# Tuning a minibinder against SpeD, side chain by side chain

The target is SpeD from Caudoviricetes.

Target sequence: MKHVLFNLKDCLPCNCGSTLLDDEEFVKETLIEAAKIGKLEVLKVETHKFDPQGVTGFALLAESHISIHTWPEDNLARCDLFSCNPDTDYKAVINYMQGRFNSAEVKRWSCNRS

Starting binder sequence: GEMQRRLWAVGREPNLSLIRLNLLEKNNIPEPDDEEPPIAVERSPAFQELEKLADRIKDFGDRGDIASAFAVYGEIRRRLKEMNQ

The predicted pose of the binder on its target:
Amino acid sequence: MKHVLFNLKDCLPCNCGSTLLDDEEFVKETLIEAAKIGKLEVLKVETHKFDPQGVTGFALLAESHISIHTWPEDNLARCDLFSCNPDTDYKAVINYMQGRFNSAEVKRWSCNRS
Amino acid sequence: GEMQRRLWAVGREPNLSLIRLNLLEKNNIPEPDDEEPPIAVERSPAFQELEKLADRIKDFGDRGDIASAFAVYGEIRRRLKEMNQ
Repeated sequence: MKHVLFNLKDCLPCNCGSTLLDDEEFVKETLIEAAKIGKLEVLKVETHKFDPQGVTGFALLAESHISIHTWPEDNLARCDLFSCNPDTDYKAVINYMQGRFNSAEVKRWSCNRS
Repeated sequence: GEMQRRLWAVGREPNLSLIRLNLLEKNNIPEPDDEEPPIAVERSPAFQELEKLADRIKDFGDRGDIASAFAVYGEIRRRLKEMNQ
């Protein structure tokens, strides 16, 4: 089982002046598509928007999960992907999410889970 | 029912991962190369306290108290931000 933790740093706002990090539906859509790109089946997604800003979301996957916590005020998202599926394409998920939020820098770690 | 219980059993995991990310950054753990083995993260007393808080998420979620479940997410987010100041 592999657990990848990653930060999407320096996320740029959209052309409308709003950050995509504070758009709850955009975050939800991102989790669903990221799972498909990672070759993972989505069972359910939950999101929550905090006041005054910030979104947390997680996706229950068949053998896995993906999660994201956003701080629009810091242009930052902190994410993880945990999977028991050896075919999981972690790089594709991270690259997709980086592009989705216009992140200029990604930091990542792999952790042992027991 | 059962899907709700499965959902909220997983629902605490985003917080455990967030706490772990904070520890990795605080300790300046370098990024691994693609083929390096996973990194073990030591559980400090502060980490253990936040984990106990995250465990309450399942209790709230299983009861259908979604507002309280996400309030725990908010509290963990606040505590981690304060620890990084």

Every structure here is computed, and each verdict on binding is a prediction from the modeled interface, not a measurement.

## 1. R77M

Predicted affinity falls with R77M. On the binder's fourth helix, Arg77 rests against target Phe50 and Trp71 and hydrogen bonds to the backbone of target Thr70. Methionine keeps both aromatic neighbors and reaches target His69, but cannot donate that hydrogen bond, which may explain the loss. The starting design remains the parent.

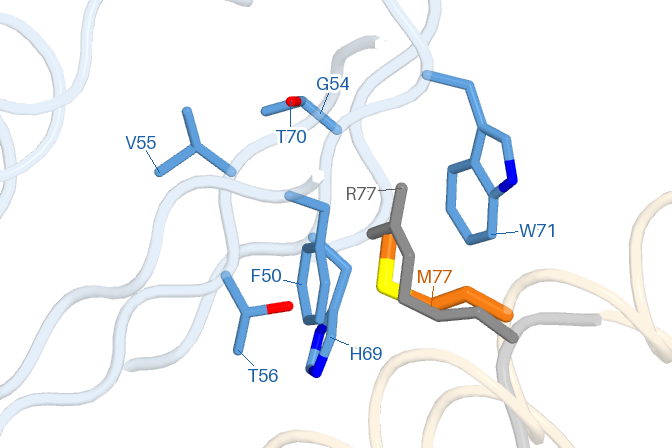
R77M, with the old side chain in gray, the new one in orange, and target residues including Phe50, Thr70 and Trp71 in blue. These views use one predicted model apiece and draw its polar contacts as dashes; the description keeps to bonds found in a majority of the models.

## 2. I29Y/F70T

This pair is predicted to impair binding severely. In the parent, loop residue Ile29 only grazes target Trp109, while Phe70 on helix 4 leans on target His48. The mutant cannot be placed reliably on the target, so its contacts offer no explanation and neither change can be singled out. Both are dropped.

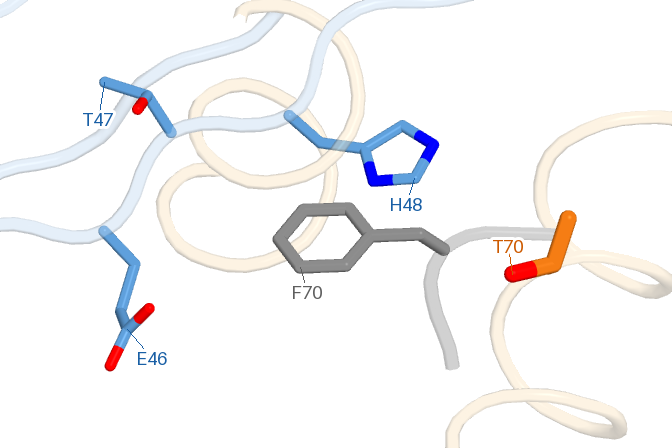
F70T near target Glu46, Thr47 and His48, with the mutant overlaid on the parent's pose.

## 3. P14S

P14S is predicted to boost binding greatly. Pro14, in the binder's first helix, sits against target Phe58 and Ser67. Serine instead hydrogen bonds to target Ser67 and His69, and binder Val10 picks up contact with Phe58.

Proline lacks a backbone NH and strains a helix, so serine probably helps both by relieving that strain and by offering a hydroxyl to a polar patch. This mutant becomes the parent.

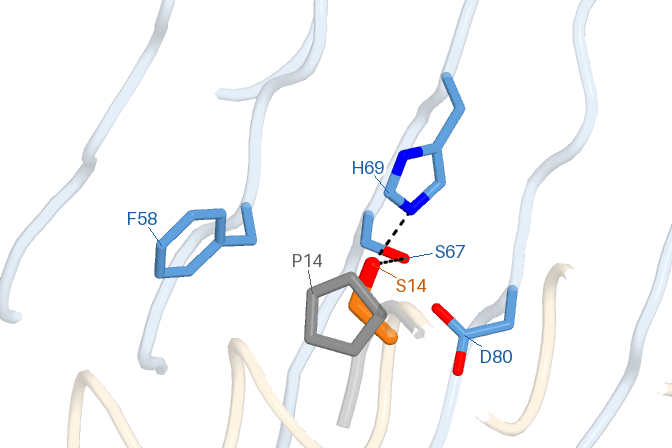
P14S among target Phe58, Ser67, His69 and Asp80.

## 4. Y73M

Predicted affinity rises with Y73M on helix 4. The tyrosine spans target Phe50, Thr56, Phe58 and His69, whereas methionine touches just the phenylalanines. Binder Leu21 also loses contact with target Cys79, and binder Phe70 with target Thr56.

A thinner set of contacts does not explain a gain, though a flexible, nonpolar chain may settle against the aromatic rings more easily. Y73M is carried forward.

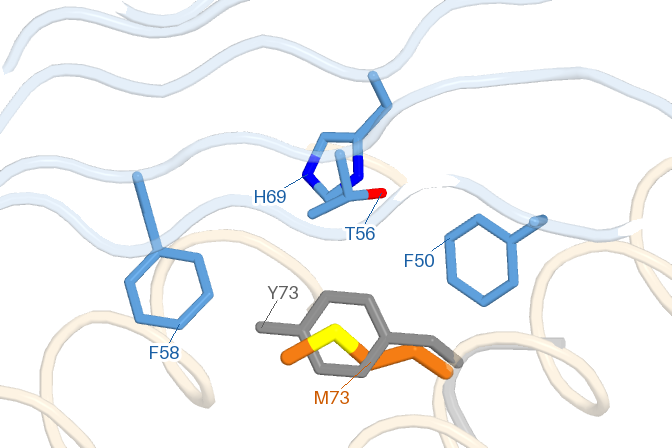
Y73M beside target Phe50, Thr56, Phe58 and His69.

## 5. E25D/P32S

Together, these changes are computed to be favorable. On helix 1, Glu25 forms salt bridges with target Lys9 and Lys107 and touches target Trp109. The shorter aspartate pairs with target Lys9 and Arg78.

In the binder's loop, Pro32 lies against Trp109, while its replacement makes backbone hydrogen bonds with target Arg108 and Ser110. Binder Asp34 and Glu35 also gain bonds to Ser110, and binder Leu21 regains target Cys79. Removing proline plausibly lets the loop pair with the target strand, but neither change is tested alone. Both join the parent.

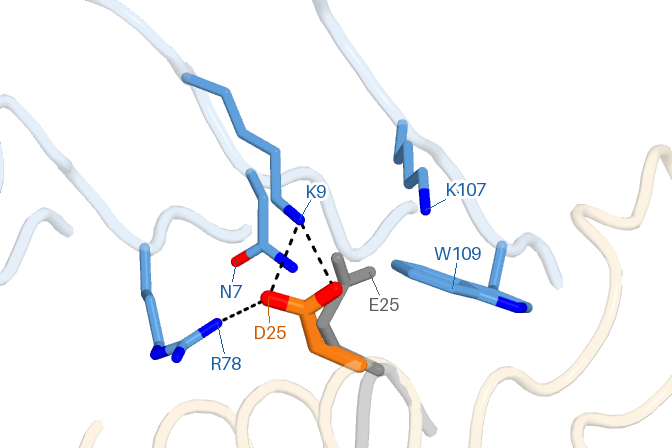
E25D with target Asn7, Lys9, Arg78, Lys107 and Trp109.

## 6. L24Y/F70I

Predicted affinity holds steady with L24Y/F70I. On helix 1, Tyr24 covers target Trp109 as leucine did. On helix 4, Ile70 keeps target His48 and trades target Glu46 for Phe50. Small shifts elsewhere seem to cancel: binder Ser14, for example, gains contact with target Phe58 as binder Met73 loses it. The parent is retained.

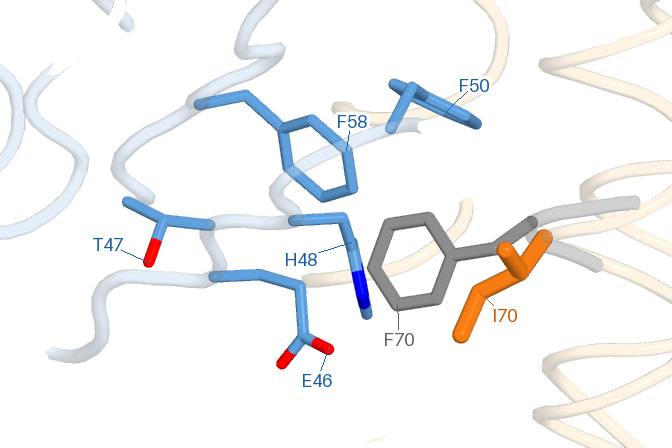
F70I near target Glu46, His48, Phe50 and Phe58.

## 7. N15F

N15F is computed to be neutral. Asn15 on helix 1 hardly reaches target His69, while phenylalanine presses against both it and target Thr56. Binder Arg77 gains a hydrogen bond to Thr56, but binder Ser14 loses its side-chain bonds to target Ser67 and His69. The new packing appears to come at a neighbor's expense, and the change is not kept.

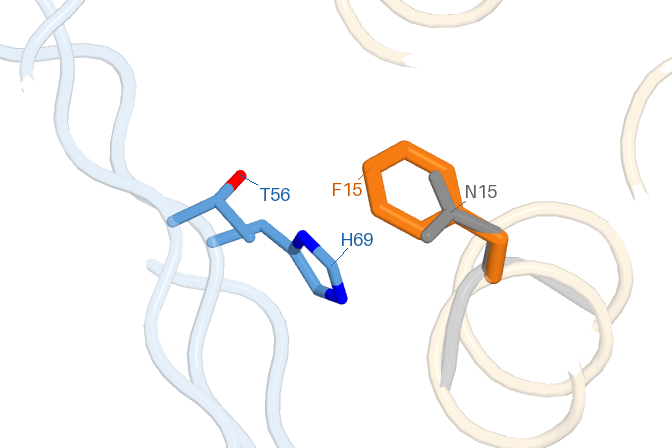
N15F next to target Thr56 and His69.

## 8. R6E/E35H

This mutant leaves predicted binding about where it was. On helix 1, Glu6 still touches target Leu60 but lacks arginine's hydrogen bond to the backbone of target Ala62. In the loop, His35 preserves glutamate's backbone pairing with target Ser110, a bond that needs no particular side chain. The parent stays.

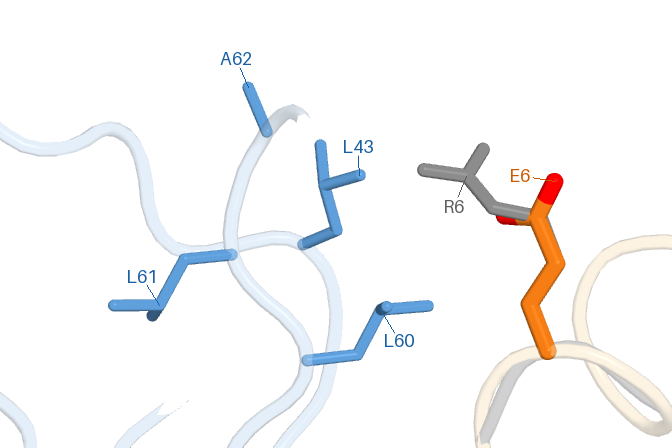
R6E alongside target Leu43, Leu60, Leu61 and Ala62.

## 9. M73I

M73I is predicted neither to improve nor to impair binding. Isoleucine keeps methionine's contact with target Phe50 and exchanges target Phe58 for Thr56. Binder Phe70 takes up Phe58, and binder Arg77 hydrogen bonds to Thr56. Helix 4 seems able to cover this patch with either nonpolar residue, and Met73 remains.

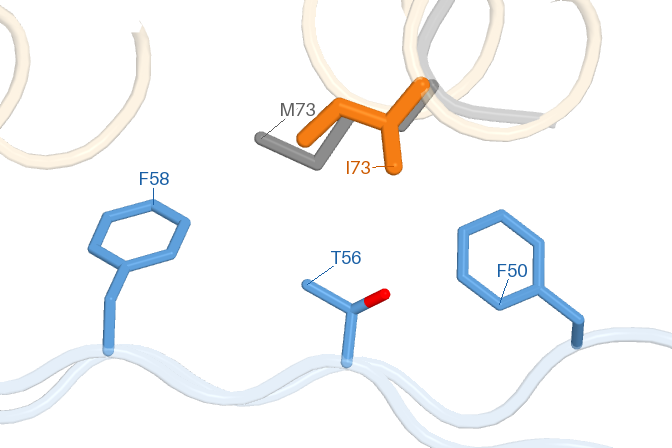
M73I against target Phe50, Thr56 and Phe58.

## 10. D34Y

Predicted affinity is essentially unchanged by D34Y. The loop's Asp34 forms a salt bridge with target Lys2 and a backbone hydrogen bond to target Ser110. Tyrosine lies along Lys2, hydrogen bonds to it and stays linked to Ser110, although binder Ser32 loses a bond there. The exchange looks even, and the parent keeps aspartate.

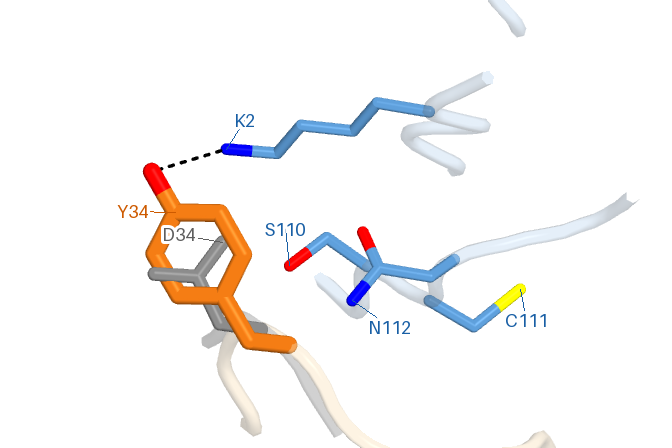
D34Y with target Lys2, Ser110, Cys111 and Asn112.

## 11. S17N

S17N makes little difference to predicted binding. Ser17 on helix 1 hydrogen bonds to target His3 and Asp80. Asparagine does the same while also touching target Leu5, suggesting that either compact polar side chain serves here. Serine stays.

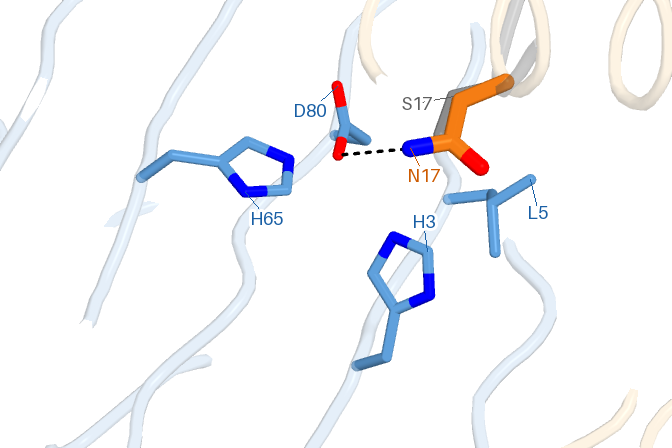
S17N among target His3, Leu5, His65 and Asp80.

## 12. R77E

This charge reversal is computed to be neutral. Glutamate gives up arginine's contacts with target Phe50 and the Thr70 backbone, but stays against target Trp71 and hydrogen bonds to both it and target Thr56. Nearby, binder Met73 loses Phe50 and binder Phe70 gains target Phe58.

Read alongside R77M, this suggests that hydrogen bonding matters more here than positive charge. The parent keeps Arg77.

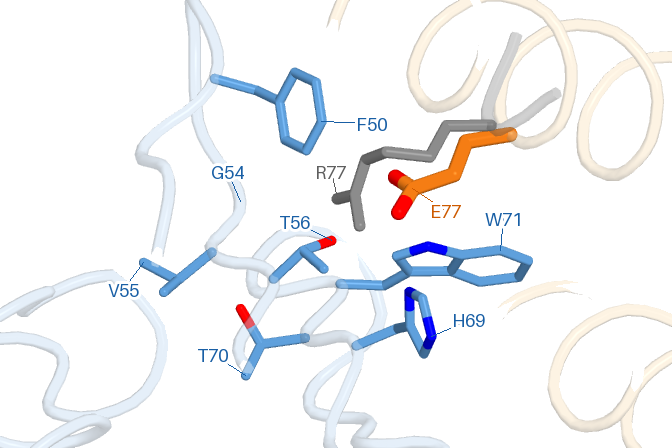
R77E near target Phe50, Thr56, Thr70 and Trp71.

## 13. F70I

On its own, F70I leaves predicted affinity level. Contact again moves from target Glu46 and His48 to His48 and Phe50, and target Phe58 again passes from binder Met73 to binder Ser14. An aromatic ring seems dispensable at position 70, but isoleucine offers no advantage and is not adopted.

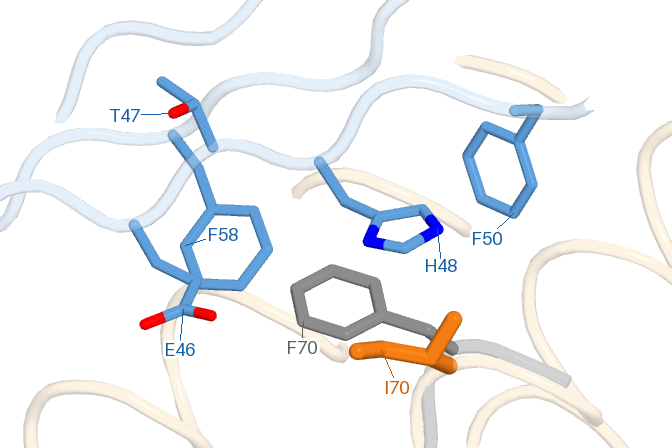
F70I beside target Glu46, Thr47, His48, Phe50 and Phe58.

## 14. L21H

L21H is predicted to diminish binding. Leu21 on helix 1 nestles among target Leu5, Phe6, Asn7, Arg78, Cys79 and Trp109. Histidine keeps most of these and hydrogen bonds to Asn7, but loses Cys79, while binder Asn22 lets go of Arg78.

New contacts from binder Asp25 do not make up the difference. A flat, polar ring probably fits this partly hydrophobic pocket less well than leucine, which is retained.

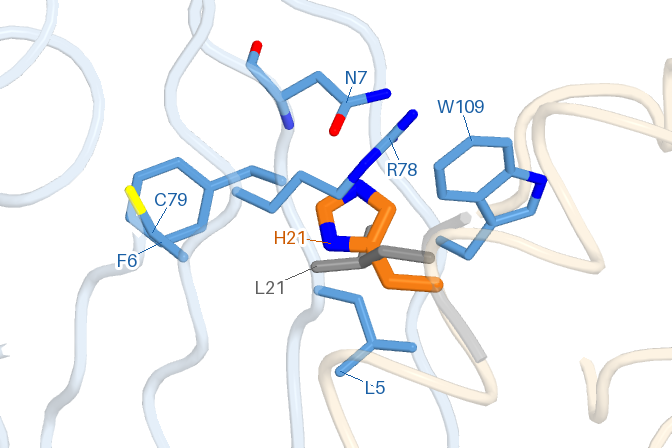
L21H surrounded by target Leu5, Phe6, Asn7, Arg78, Cys79 and Trp109.

## 15. L24I/D34S

Predicted binding scarcely moves with this pair. On helix 1, Ile24 takes over leucine's contact with target Trp109. In the loop, Ser34 gives up the salt bridge to target Lys2 but keeps its backbone bond to target Ser110, while binder Ser32 loses a bond to that residue. The salt bridge appears optional, and the parent stands.

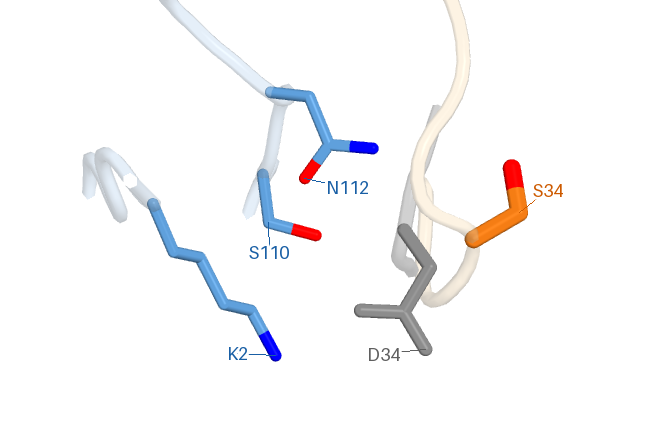
D34S near target Lys2, Ser110 and Asn112.

## 16. S17R/P30Q

This combination is computed to be unfavorable. On helix 1, Arg17 touches target His3, Leu5 and Asp80 without serine's hydrogen bonds, and brings its positive charge close to target Arg113. In the loop, Gln30 keeps proline's backbone bond to target Trp109. Binder Ser14 and Asp34 also lose backbone bonds to the target.

Arginine's bulk and charge are the likelier cause, although the changes are not tested separately. Neither is kept.

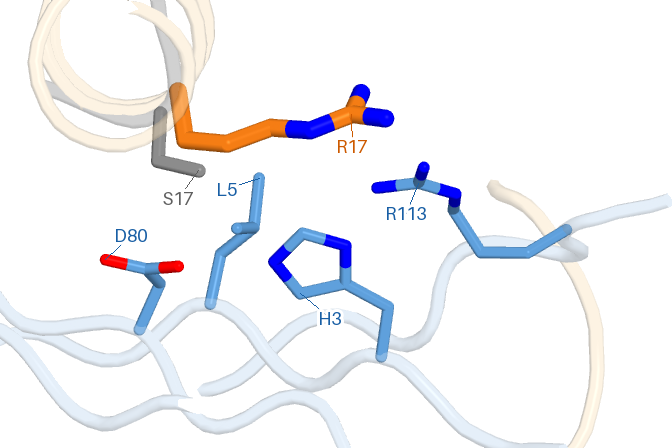
S17R with target His3, Leu5, Asp80 and Arg113.

## The resulting design

The best design is mutant 5, which carries P14S/E25D/P32S/Y73M. It is predicted to bind far better than the start, and its interface is modeled with confidence.

Final binder sequence: GEMQRRLWAVGRESNLSLIRLNLLDKNNIPESDDEEPPIAVERSPAFQELEKLADRIKDFGDRGDIASAFAVMGEIRRRLKEMNQ

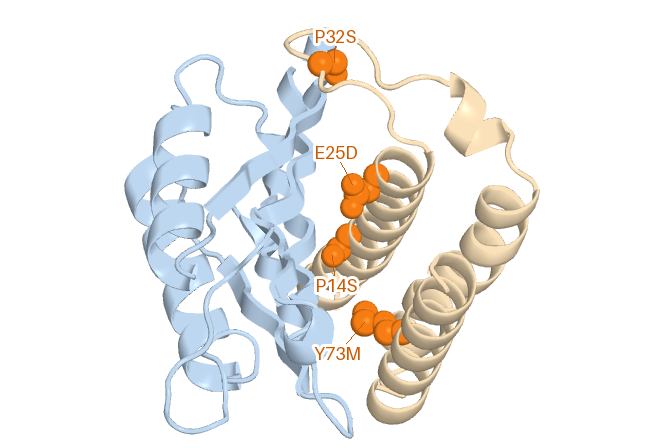
The whole final complex, with the target in pale blue, the binder in pale orange, and side chains that differ from the start as orange spheres.

## What SpeD wants from a binder

The predictions favor two helices and a loop laid against the target's strands. On helix 1, they favor serine at position 14, facing target Ser67 and His69, and a compact hydrogen bonder at 17, facing target His3 and Asp80. Leucine suits the pocket at 21, and leucine, isoleucine or tyrosine at 24 can cover target Trp109.

Binder Asp25 and Ser32 are favored as a pair, the first meeting target Lys9 and Arg78 and the second bonding to the strand at target Arg108 and Ser110. Loop positions 34 and 35 tolerate other side chains, probably because their backbones do much of the work.

On helix 4, the models prefer methionine or isoleucine at 73, against target Phe50. They accept phenylalanine or isoleucine at 70, and favor a hydrogen-bonding side chain of either charge at 77.

The predictions argue against proline at 14, histidine at 21, tyrosine at 73 and methionine at 77, and against the pairs S17R/P30Q and, especially, I29Y/F70T.